The target is a DUF1795 domain-containing protein from Calditrichota, possibly a single domain of it.

Target sequence: MDYGNALLRRLREEQDKGIYADPRQKLYYVSHQEGEFQFQVRFQEVEKVGIVLDYISIAKEPPIQDVEEINRRLDEQADAVQKRITFLLEDFKLIEMDSQNKRAQLRSYPPYKEEDSRYYYEIVLDEGTRVHFQRYQYSSKQRRYEKVTSQMTVESFTRLINELTDILK

The site lies mostly on strands, where tyrosines sit among arginines and acidic side chains. The binder is a helical minibinder of 81 residues.

Starting sequence: MKELIEKILEEIIDEYPEEFEEFYFRYDDDISPVKKLLSAIVKAIEKYGISLEEFAKVLKEEYHVPRRVFIRFIEKYALEN

All structures and outcomes here are computed, and none has been checked by experiment. Every swap is in the binder, and all residues numbered above 81 are the target's. Each step is made on the baseline, the best design so far, and compared with it.

Step 1 is R68E, in helix 5, where R68 rests against target E96 and makes a backbone hydrogen bond to it. The model rates the two designs about level, so the baseline stays. E68 keeps both contacts, though it brings like charges together. A backbone bond probably depends little on the side chain.

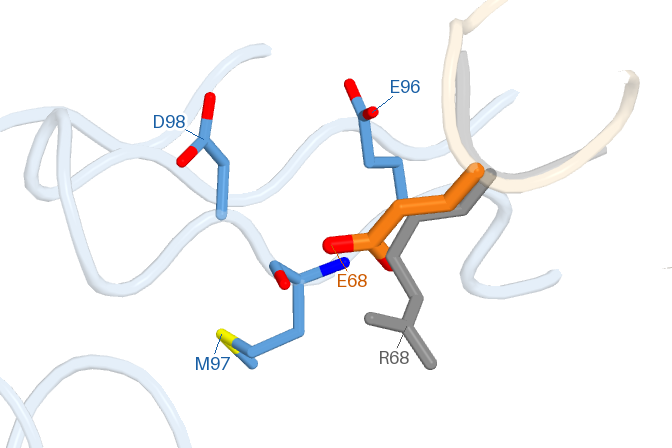
R68E beside target E96, M97 and D98, with the old side chain gray, the new one orange and target residues blue. Here and below, any dashes link polar atoms that lie close in one sampled model; only those that persist from model to model count as bonds in the text.

Step 2 is P17Q/Y24R/Y63F. P17 touches target R143, Y24 hydrogen-bonds to Y120 and lies against Y120 and Y138, and Y63 grazes R143 and Y145. The variant underperforms badly in silico and is dropped. It has no reliable placement on the target. An arginine near target R107 may be repelled, but the three effects cannot be separated.

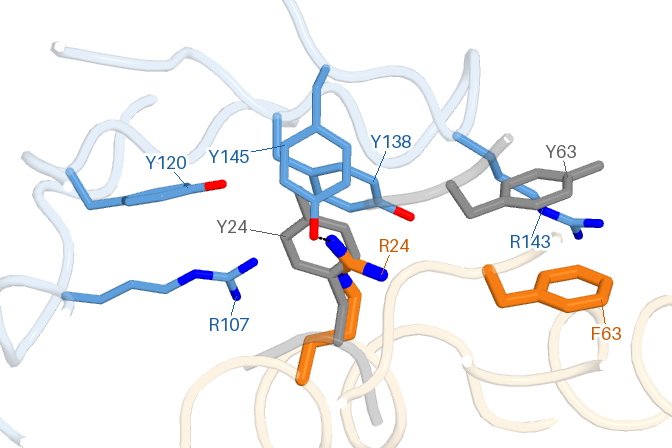
Y24R and Y63F with target R107, Y120, Y138, R143 and Y145.

Step 3, E62S, changes a helix 4 residue that only brushes target Y145. Predicted binding is essentially unchanged, and E62 stays. Serine makes the same glancing contact, suggesting that this side chain contributes little.

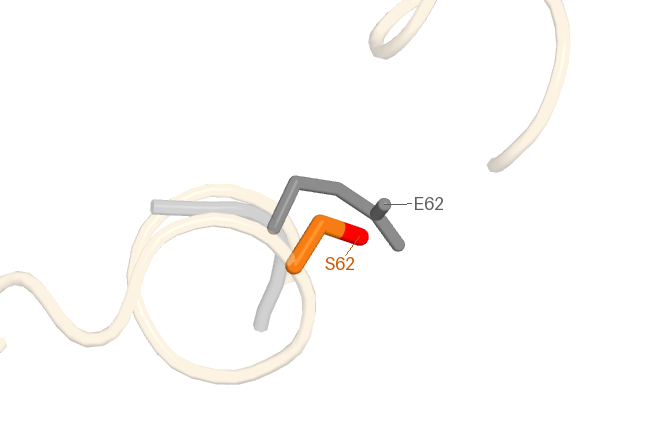
E62S, with no target residue near enough to draw.

Step 4 is F25Y. In helix 2, F25 nestles among target P111, R118, Y120 and Y138. By the model, the variant is far less likely to bind. No dependable pose emerges, but the pocket may lack room or a partner for the added hydroxyl.

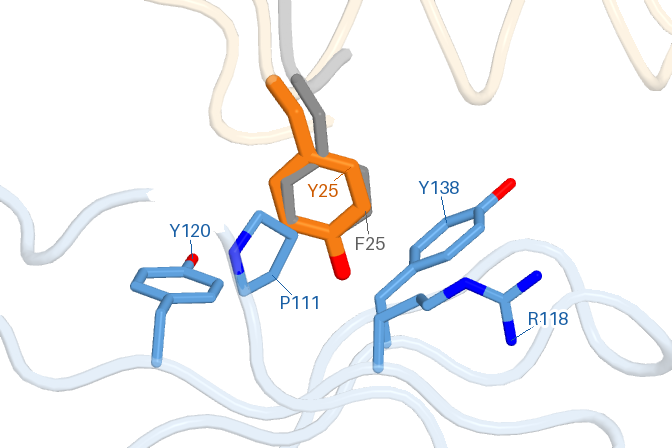
F25Y among target P111, R118, Y120 and Y138.

Step 5 is E21Q/Y24A/V69M. E21 forms a salt bridge with target R118, hydrogen-bonds to S140 and touches Y138. Y24 sits against Y120 and Y138, while V69 skims I95. This combination falls far below the baseline in silico. Its contacts are uncertain, and losing both a charge pair and a ring is a plausible cause, with no single swap isolated.

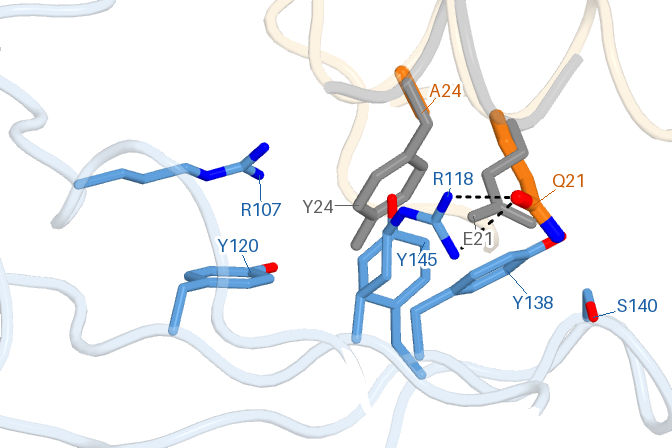
E21Q and Y24A near target R118, Y120, Y138 and S140.

Step 6 is H64I. From a loop, H64 hydrogen-bonds to target R107 and E122, makes a backbone bond to R107, and leans on Y136 and Y145. Binding becomes much less likely, by the model, which cannot settle on a pose. Isoleucine has no polar side-chain atoms, so it probably leaves the charged partners unsatisfied.

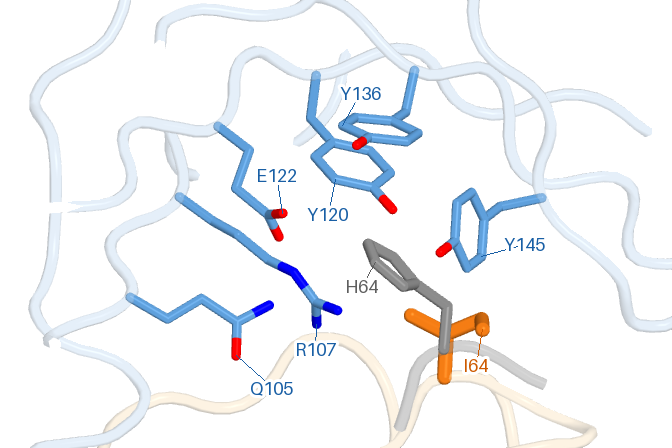
H64I facing target R107, E122, Y136 and Y145.

Step 7, E21Y/H64W/V69L, replaces the glutamate paired with target R118, the histidine bonded to R107 and E122, and the valine beside I95. It underperforms heavily in silico and gives no trustworthy pose. The lost charge or the bulk of tryptophan could each contribute.

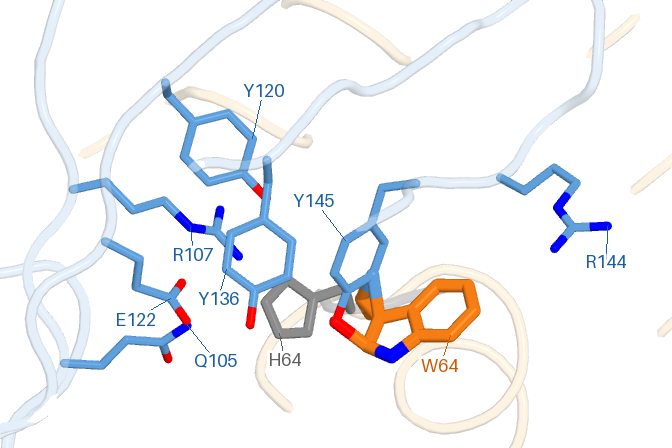
H64W with target R107, Y120, E122, Y136 and Y145.

Step 8 is F20D, at a helix 2 ring that lies against target Y138. The model finds this design less likely to bind and cannot place it with confidence. A small, charged aspartate is presumably a poor substitute for aromatic contact.

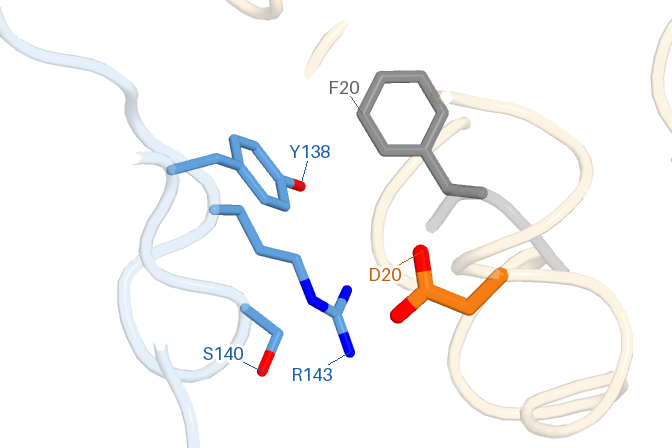
F20D near target Y138, S140 and R143.

Step 9 is Y24H alone, at the tyrosine that bonds to target Y120 and touches Y138. In silico it underperforms by a wide margin. The pose is unresolved, but histidine may be too short to reach where the tyrosine hydroxyl does.

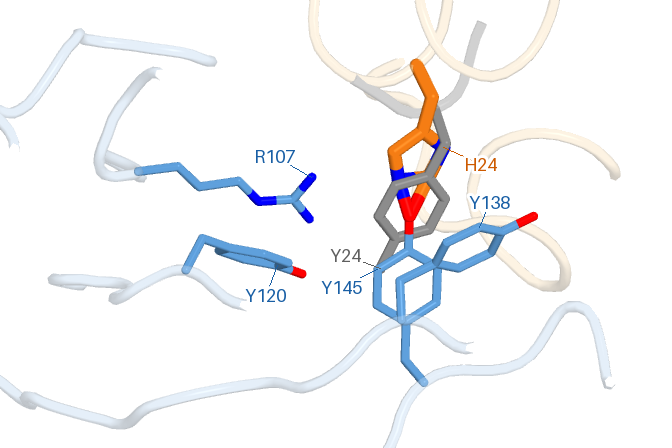
Y24H with target R107, Y120, Y138 and Y145.

Step 10 is Y63R, in helix 4, where Y63 has only faint contact with target R143 and Y145. The swap outperforms the starting design in silico and becomes the baseline. R63 hydrogen-bonds to the backbone of R143 and lies along R144, which apparently outweighs the nearby like charge. Elsewhere, Y24 gains contact with target R107 and V69 with I95, while E21 loses its bond to S140 and Y27 leaves I95.

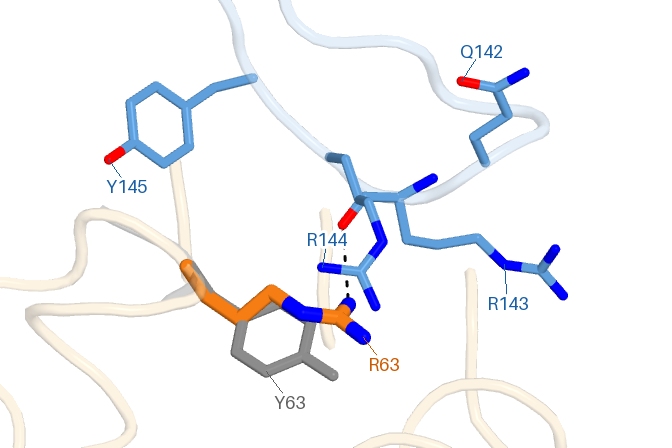
Y63R beside target Q142, R143, R144 and Y145.

Step 11 is Y24I. Here Y24 touches target R107, Y120 and Y138, with a hydrogen bond to Y120 and a backbone bond to R107. The variant is far less likely to bind, by the model, and has no credible pose. Hydrophobic bulk alone seems unable to replace the ring and hydroxyl.

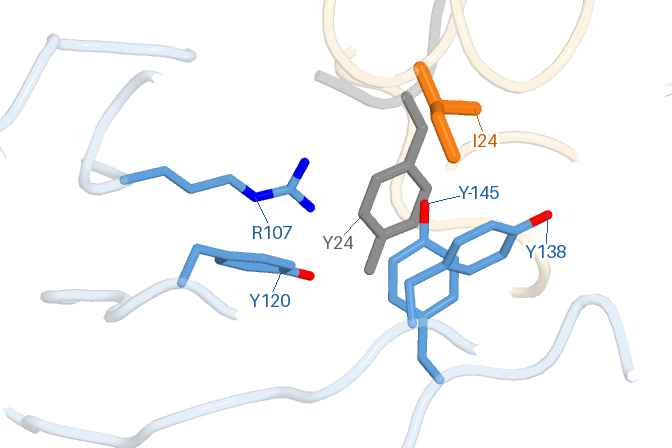
Y24I among target R107, Y120, Y138 and Y145.

Step 12 is R68L. In this baseline, R68 has its contacts with target E96, a salt bridge to D98 and a hydrogen bond to Q100. Leucine outperforms it in silico and is carried forward with R63. L68 keeps the backbone bond to E96 and still rests on E96 and D98, so the salt bridge appears dispensable. The gain may come from adjustments elsewhere: H64 bonds to target Y120, E21 regains S140 and Y27 regains I95, although Y24 leaves R107 and E21 sits less closely against R118.

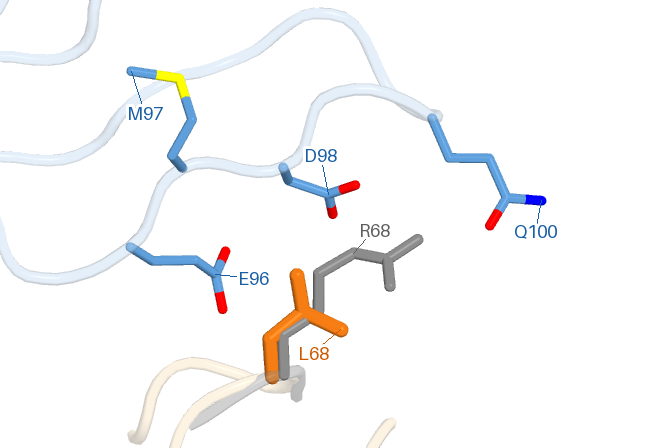
R68L beside target E96, M97, D98 and Q100.

Step 13 repeats Y24I on the new baseline, where Y24 bonds to target Y120 and touches Y120 and Y138. It again underperforms severely in silico. I24 reaches Y138 but loses Y120, and P17 slips off target R143. This points to the Y120 contact as an important part of the tyrosine's role.

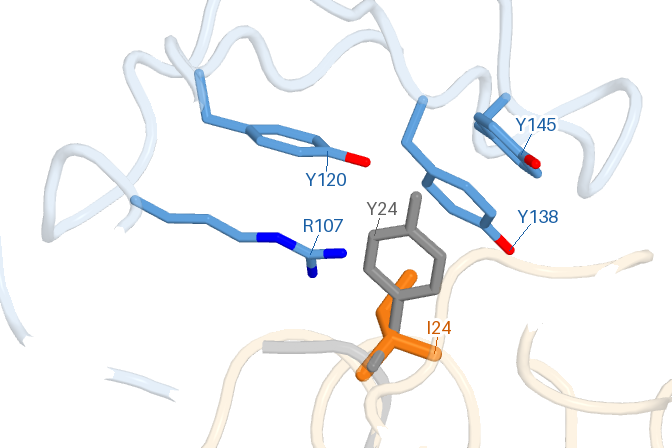
Y24I with target R107, Y120, Y138 and Y145.

Step 14, Y24V, puts a smaller side chain in place of the same ring against target Y120 and Y138. The model makes binding less likely. V24 only grazes R107 and Y138, and F20 also loses Y138. Valine is probably too short to span the target's tyrosines.

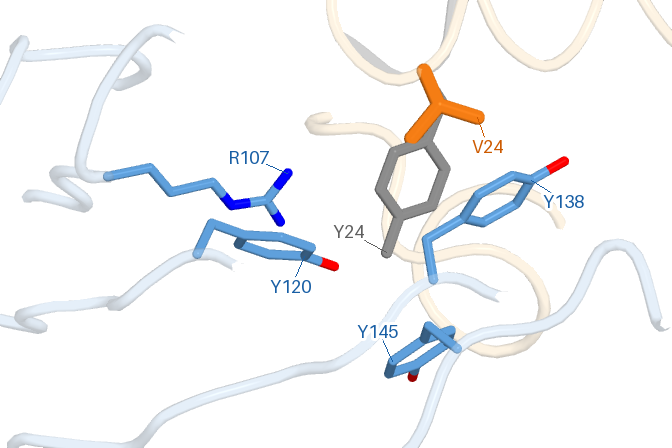
Y24V near target R107, Y120, Y138 and Y145.

Step 15 is I13V/Y24H/V69R. I13, in helix 1, touches target R143, Y24 engages Y120 and Y138, and V69 lightly meets I95 and E96. The set underperforms in silico and is discarded. V13 and R69 keep their predecessors' contacts. H24 touches Y138 and makes a backbone bond to R107 but misses Y120, while E21 loses S140 and Y27 loses I95. The missing Y120 contact fits earlier steps, though the other swaps may matter too.

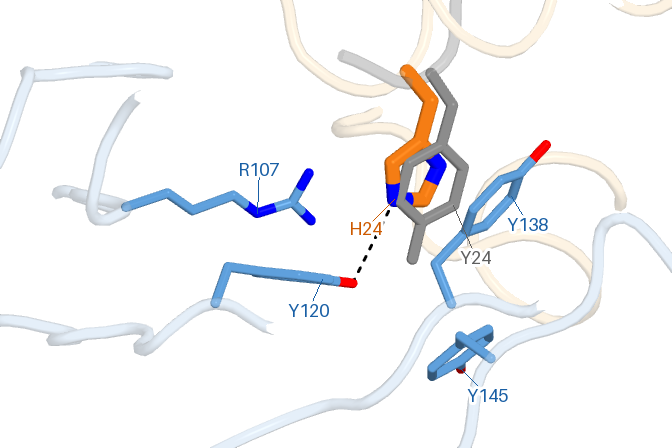
Y24H among target R107, Y120, Y138 and Y145.

Step 16 is I13V/V34D/K60M. I13 rests on target R143, loop residue V34 has no lasting target contact, and K60, in helix 4, sits near the like charge of R103. By the model, this design is more likely to bind, and all three swaps enter the baseline. V13 still touches R143, D34 makes no steady contact, and M60 brushes Q105 and R107. Y27 and H64 settle against R107, V69 gains a backbone bond to E96, and Y27 loses contact with K93. Relief of repulsion from R103 is a reasonable explanation, but K60M is not tested alone.

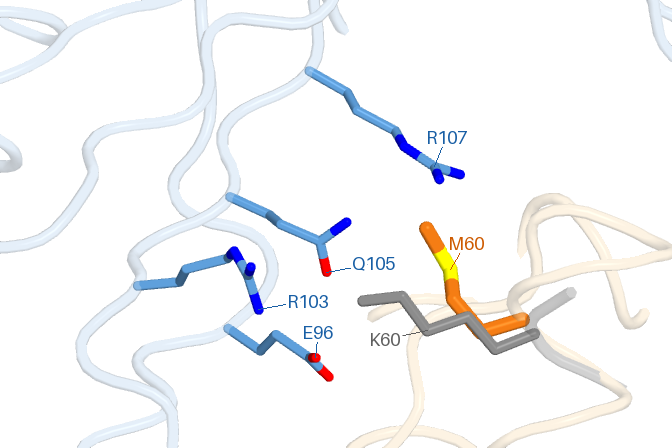
K60M with target E96, R103, Q105 and R107.

Step 17 is H64N. H64 now hydrogen-bonds to target R107, Y120 and E122 and fits against R107, Y120, Y136 and Y145. The variant underperforms sharply in silico. N64 keeps the bonds to Y120 and E122 and the backbone bond to R107, but loses the other R107 bond and lies only against Y145. P66 also leaves R107. The position seems to need the ring's shape as well as its polarity.

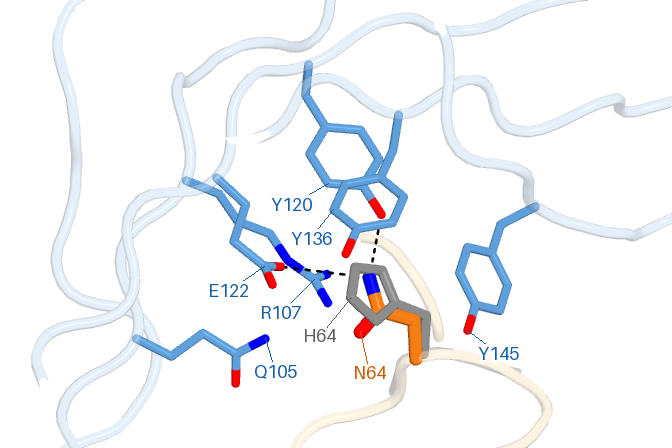
H64N facing target R107, Y120, E122, Y136 and Y145.

The best design is the baseline from step 16, carrying I13V/V34D/K60M/Y63R/R68L. It far outperforms the start in silico, and its interface is predicted with confidence.

Final sequence: MKELIEKILEEIVDEYPEEFEEFYFRYDDDISPDKKLLSAIVKAIEKYGISLEEFAKVLMEERHVPRLVFIRFIEKYALEN

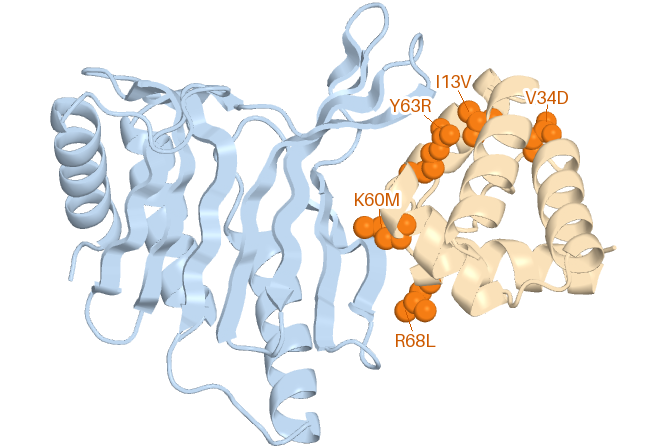
The final complex, with the target pale blue, the binder pale orange and side chains that differ from the start as orange spheres.

Against this target, the predictions favor an aromatic face on binder helix 2 covering target Y120 and Y138: phenylalanine at 20, tyrosine at 24 to bond with Y120, and phenylalanine at 25. They also favor histidine at 64, bonding to target R107, Y120 and E122 while filling the space by Y136 and Y145. Around this core, binder D14, E21 and D28 pair with target R143, R118 and K93, and binder R67 with D98, though none of these is tested alone. Binder residues 67 to 69 make backbone bonds to target E96.

The predicted gains lie at the edges: arginine at 63 reaching the target backbone, leucine at 68 and, less certainly, a neutral residue at 60 near target R103. The model disfavors aspartate at 20, an added hydroxyl at 25, and every replacement tried for Y24 or H64, including those that look chemically conservative.